A minibinder against glutamyl-tRNA amidotransferase

The starting design was an 86-residue minibinder that laid its first two helices against a largely helical patch of glutamyl-tRNA amidotransferase from a Rhodobiaceae bacterium. All structures and binding effects here are model predictions, and experiments might show something different.

Target sequence: MLEDLIKEELVKSMKERDILRVSTLRMINASIKDLEISRRPSNSNQIKDEDIIQILSKMIKQRREAAVTFEKGGRKDLQDKENEEIKIIEEFMPNQLSDEETHEIVNDILNENDFKEMRDMGSAMSILKEKFSGKMNLGLASKIVKEKLEG

Starting binder sequence: SESREEIKKGAQVIVSVAKRYADDGESLDKIRPAFILPLKKLAKKLKDSGKLSKEDEKLLKEMHKKLKSSDSFEDLAEYFKDLLNQ

Modelled complex:
């Protein structure tokens, strides 16, 4: 399913000689393989689309953090490379929630669960991460939750 | 502590970049300043705020020394990965 799509896109990218895209897709496949190996001992190694989306979300987060570091280190070329890889990875993510949709969902979660105080921060973020990982900018969501819980 | 959390976040970035760039054949000497400068800025920020413990100050100095002395991305990734497991 998603794994097959990524493999198809890798083959297409090799034919087009898109070097960065090939490198990025190979990293995705390597991460899927690592997860398969970690599950090998006792169970079926079936990798689900949800597993892949979590891998992609982690890869995006890591690259966003690296881009900030390279910006602070005066390396715009490396910052740009990180951002280009993010664009490639995002092609395989589900439809992304807008900032406005993120605001609405965060408000709904806080109201539905009656989260009102900073001690509720962990619970709120756990729900958002579980339900919306891969669809939501969780950095933005964290900021919104913190602002709402502080008053 | 809050300062230890920021230090560990910096280490996580270094591990991630070092692992990826080891495979790309990128020069460590070209990347090294991009690790060192943010570390120096973090150290100054924590020191100016009064939140820098003696233990964390020693840790930052050791991290800086490792960044300057390491010969390979693999060595850096291993060092900072071990640091994160503490």

From binder helix 1, V13, V17 and Y21 covered the target surface from E65 to F70 and L78, while R20 and D24 formed salt bridges. From helix 2, K30, I31, A34, L37, P38 and K41 lay along the target's T69 to L78 stretch, which includes a short loop. All swaps below were made in the binder.

Round 1. V13→A/V17→H/R20→N/A34→I replaced a valine on target E65, A66 and T69, two residues on target F70, and the arginine that bridged to target E82 and E85. Predicted affinity decreased sharply, and the starting design was kept. The variant could not be placed reliably. Losing both charge pairing and nonpolar cover may have been responsible, though the swaps could not be separated.

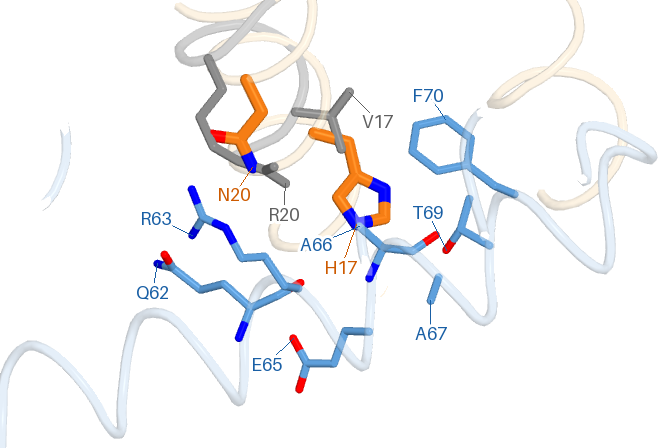
R20→N and V17→H on the earlier design's pose near target R63, A66 and F70, with old side chains gray, new ones orange and target residues blue. Only one of the repeated predictions is pictured each time, with dashes for its possible hydrogen bonds; only those that persist from model to model count as bonds in the text.

Round 2. In V17→I/K41→Q, the valine had rested on target F70 and the lysine had hydrogen-bonded to the backbone of target K72. Predicted affinity increased, making this the best design so far. I17 reached target A66 and T69 as well as F70, taking over contacts from binder V13, while Q41 only grazed K72. The extra methylene probably filled this patch better, although shedding a positive charge beside K72 may also have helped.

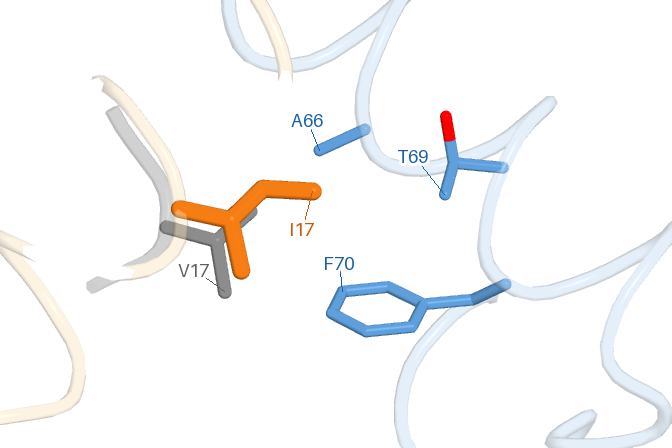
V17→I beside target A66, T69 and F70.

Round 3. R20→Q/I31→F removed the salt bridges to target E82 and E85 and changed the residue lying on target L78. A large decrease in predicted affinity followed, with no dependable binding pose. Glutamine cannot balance the carboxylates' charge, and the phenyl ring may have been too bulky.

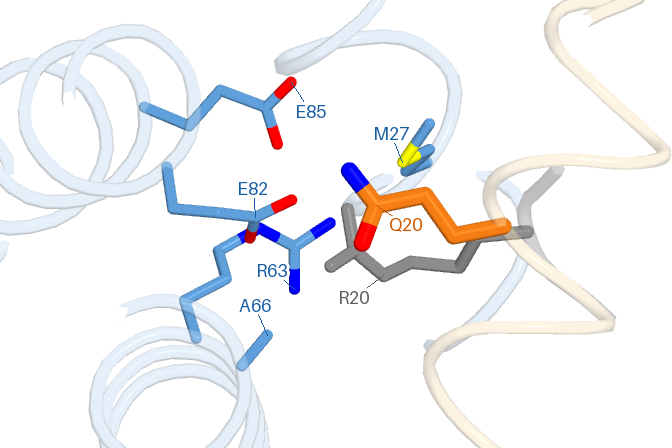
R20→Q on the earlier design's pose, near target R63, E82 and E85.

Round 4. R20→L/L37→R changed the same arginine and a leucine that sat against target G73. Predicted affinity decreased steeply, and the model settled on no clear arrangement. Leucine offers nothing polar to the target's glutamates, and an arginine on the other helix presumably could not stand in.

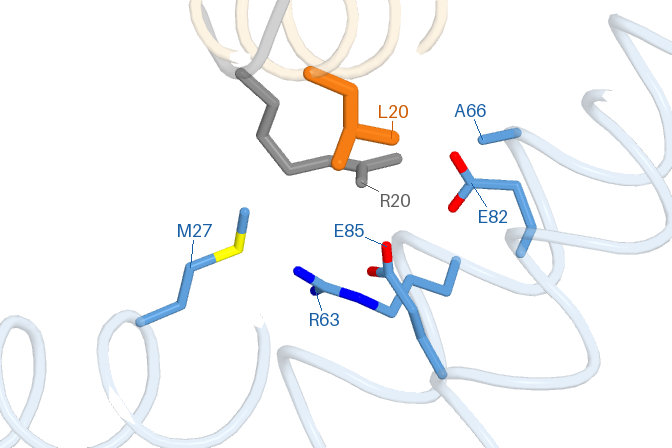
R20→L on the earlier design's pose, with target M27, R63, E82 and E85.

Round 5. I31→L/P33→G/L37→F/P38→D reworked helix 2, where I31 touched target L78, P33 and L37 met G73, and P38 lay on T69 and K72. Predicted affinity decreased, and the swaps were dropped. L31 shifted to target F70, F37 to K72, D38 kept only T69, and G33 made no lasting contact. Trading both prolines for flexible or charged residues may have altered the helix's shape.

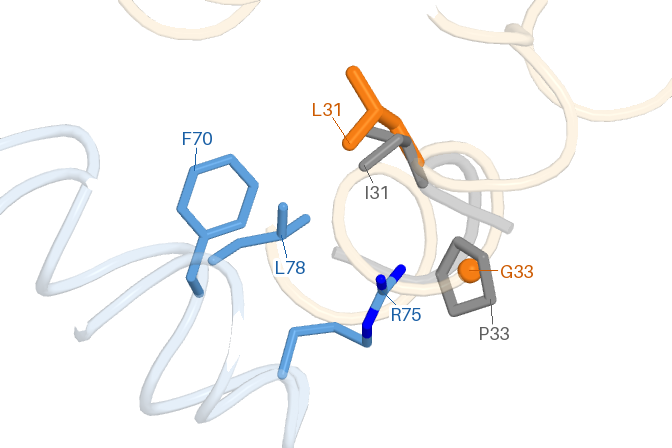
I31→L and P33→G near target F70, R75 and L78.

Round 6. S16→N/I31→V altered a serine that brushed target Q62 and the isoleucine on target L78. The pair increased predicted affinity and joined the round 2 swaps in the best design so far. N16 lay properly against Q62, whereas V31 only skimmed target F70, R75 and L78. The longer polar side chain may have suited the glutamine, or the smaller valine may have let the helix settle.

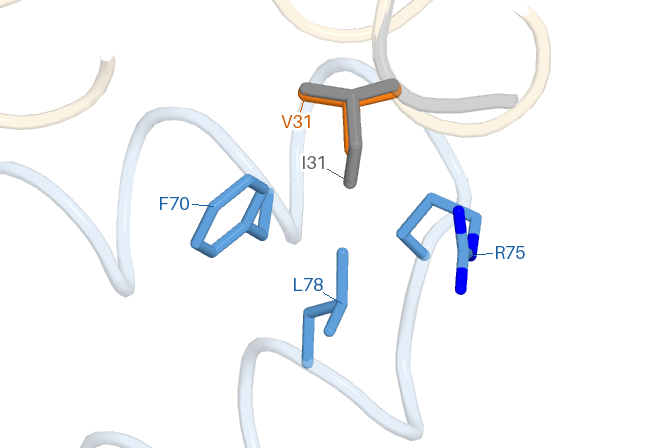
I31→V with target F70, R75 and L78.

Round 7. Before K30→E/P38→A, the lysine made a backbone hydrogen bond with target R75 and the proline touched target K72. Predicted affinity was essentially unchanged, so neither swap was kept. E30 preserved the bond, which may explain why charge reversal was tolerated. A38 only brushed target T69, but new contacts, including a salt bridge from binder E26 to target K81, perhaps compensated.

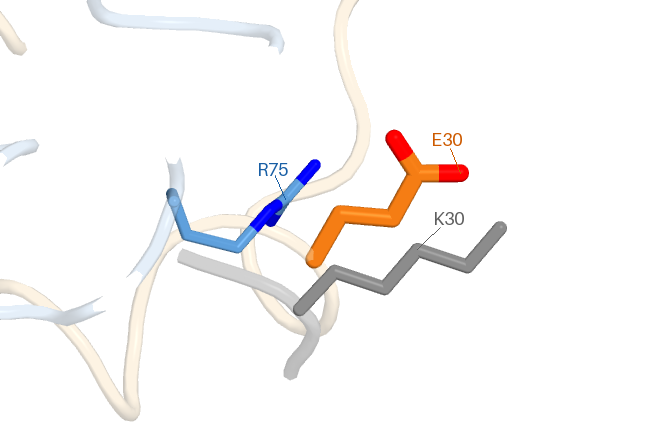
K30→E beside target R75.

Round 8. A34→V/Q41→I enlarged the alanine on target F70 and replaced the glutamine at the edge of target K72. The result was a large decrease in predicted affinity. V34 touched target T69, F70, G73 and R75, yet I41 had no steady partner and binder L37 came off G73. A branched side chain at this close approach probably acted as a wedge, despite its added contacts.

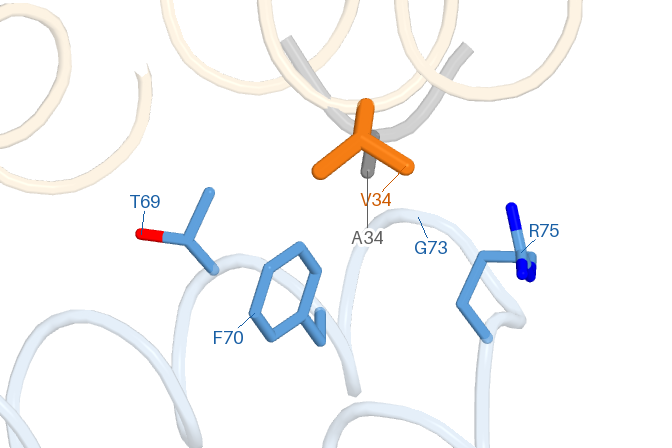
A34→V among target T69, F70, G73 and R75.

Round 9. I17→Q/R20→A/P33→E/A34→N changed the residues on target A66, T69 and F70, the arginine at E82 and E85, and the proline near G73. Predicted affinity decreased greatly, and no pose was trustworthy. Polar amides around the phenyl ring and the missing salt bridges were both plausible causes.

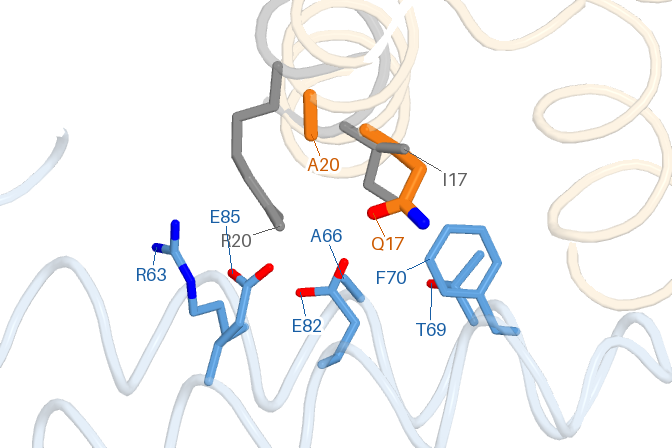
R20→A and I17→Q on the earlier design's pose, with target A66, F70, E82 and E85.

Round 10. N16→D/R20→K/Y21→L/Q41→L involved the contacts with target Q62 and K72, the arginine's salt bridges, and a tyrosine that covered target F70 and L78 while hydrogen-bonding to E82. Here too predicted affinity decreased heavily, leaving the pose uncertain. Lysine kept the charge but lacks arginine's broad hydrogen-bonding group, and leucine has no hydroxyl, so the hold on E82 may have weakened from both sides.

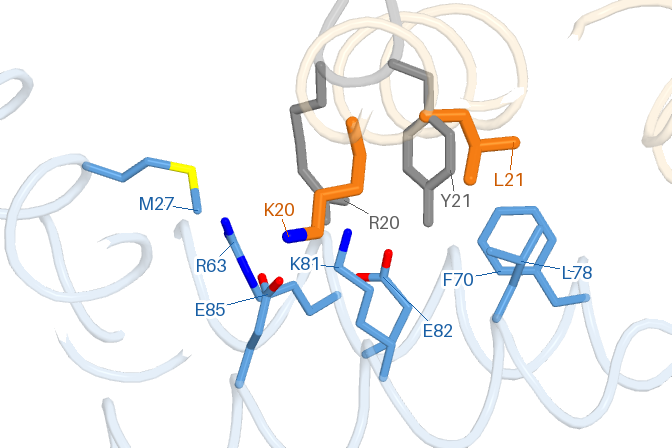
R20→K and Y21→L on the earlier design's pose, near target F70, L78, E82 and E85.

Round 11. E26→Y/F35→Y replaced a loop glutamate paired with target R75 and a phenylalanine just reaching target T69. Predicted affinity showed a large decrease. Y26 lay on target L78 without the salt bridge, Y35 had no stable target contact, and binder R20 came near the like-charged target K81. The lost charge pair may have mattered, or the added hydroxyl at 35 may have disturbed the binder's own packing.

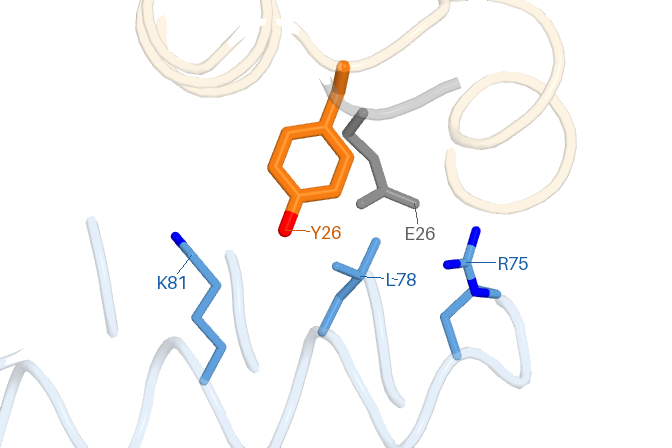
E26→Y near target R75, L78 and K81.

Round 12. I17→V/K30→R shortened the residue on target A66, T69 and F70 and changed the one with a backbone bond to target R75. This decreased predicted affinity. V17 no longer reached T69, consistent with round 2, and R30 kept the bond but brought its positive charge close to R75. Either could have contributed.

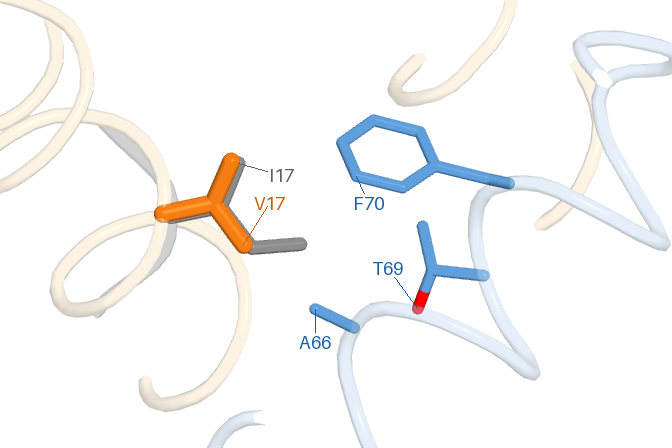
I17→V beside target A66, T69 and F70.

Round 13. R4→E/A34→G/L37→E/Q41→V changed an arginine outside the interface and the residues facing target F70, G73 and K72. Predicted affinity decreased. G34 made only glancing contacts, E37 stayed on G73, and neither E4 nor V41 engaged the target. Glycine probably gave up useful packing and helix stability, though it was not tested alone.

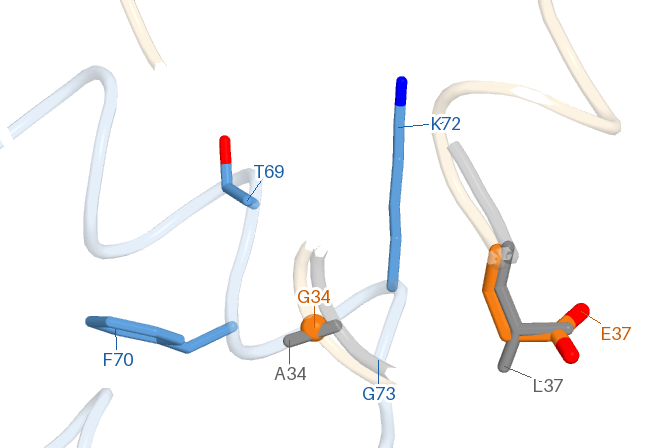
A34→G and L37→E with target T69, F70, K72 and G73.

Round 14. R20→D/D24→P/E26→K/F35→L altered the binder's partners for target E82 and E85, K81 and R75, plus the light contact with T69. There was a steep decrease in predicted affinity and no credible pose. The charge reversals would be expected to turn attraction into repulsion, and proline could have distorted the end of helix 1.

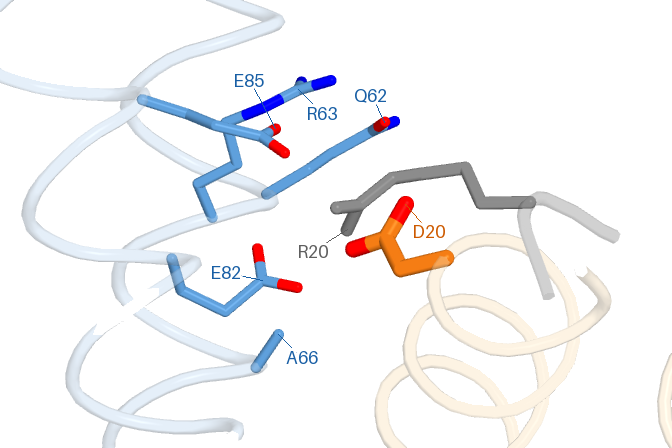
R20→D on the earlier design's pose, near target R63, E82 and E85.

Round 15. K30→R/P33→S/A34→L/L37→M changed the helix 2 residues facing target R75, G73 and F70. Predicted affinity decreased markedly, and the binder's placement became doubtful. As in round 8, a larger residue at 34 may not have fitted, though R30 had also appeared in an earlier decrease.

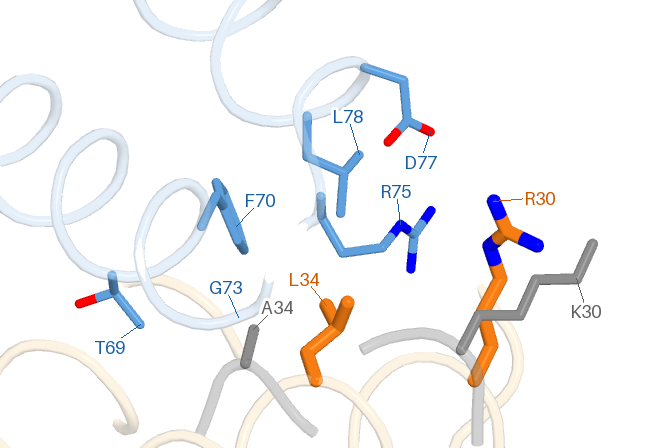
A34→L and K30→R near target F70, G73 and R75.

Round 16. P38→F/Q41→I replaced two residues next to target K72. Predicted affinity stayed about level, and the round 6 design remained the best so far. Both new side chains lay on K72, and F38 also met target T69, but binder Y21 lost its hydrogen bond to target E82, perhaps cancelling the gain. That I41 was tolerated here pointed toward V34 as the trouble in round 8.

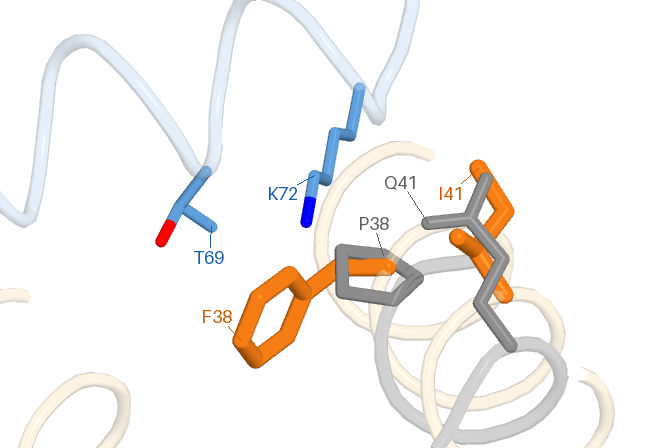
P38→F and Q41→I beside target T69 and K72.

Round 17. V13→T/D24→Q/L37→K/P38→A changed the residues on target E65, G73 and K72 and the aspartate paired with target K81. Predicted affinity increased, and all four swaps were kept. T13 stayed on E65 and K37 on G73, while Q24 and A38 touched the target only lightly. Binder V31 settled on target F70, A34 moved from F70 to G73, and F35 gained T69. Threonine may have suited the acidic neighbor, and removing the proline may have reseated helix 2, but no single swap could be credited.

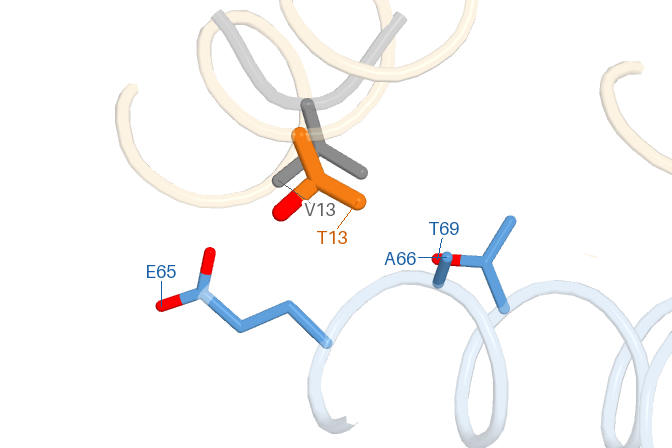
V13→T with target E65, A66 and T69.

The round 17 design was the best overall, with a confidently modelled interface and a large increase in predicted affinity over the start. It carried V13→T/S16→N/V17→I/D24→Q/I31→V/L37→K/P38→A/K41→Q.

Final binder sequence: SESREEIKKGAQTIVNIAKRYADQGESLDKVRPAFIKALKQLAKKLKDSGKLSKEDEKLLKEMHKKLKSSDSFEDLAEYFKDLLNQ

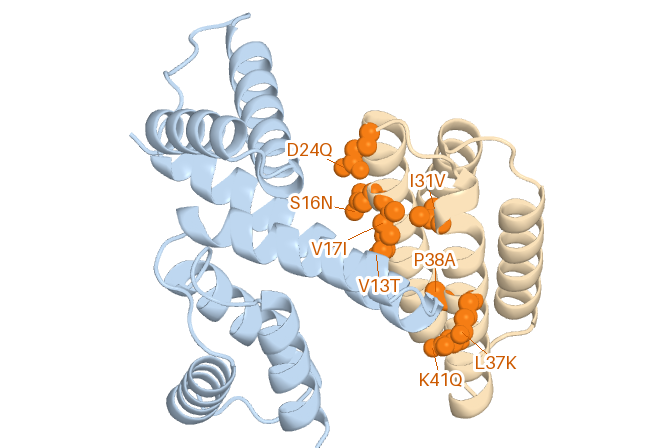
The final complex, with the target pale blue, the binder pale orange and side chains that differ from the start as orange spheres.

For this target, the predictions favored arginine at binder position 20, bridging to target E82 and E85, with Y21 bonding to E82 and covering F70. Every variant lacking R20, even the lysine one, lost its pose, although each carried other swaps too. The target's A66, T69 and F70 patch was best served by nonpolar residues: isoleucine at binder 17, valine at 31 and phenylalanine at 35. Alanine was favored at 34, close to target F70 and G73, as variants with anything larger or with glycine all fared worse.

The rim accepted polar binder residues at 13, 16, 24, 37 and 41, and either alanine or phenylalanine at 38. The salt bridge from binder D24 was dispensable, and binder position 30 held target R75 through the backbone. With less certainty, the predictions favored keeping binder E26 and avoiding arginine at 30. Above all, they argued against replacing binder R20 or crowding position 34.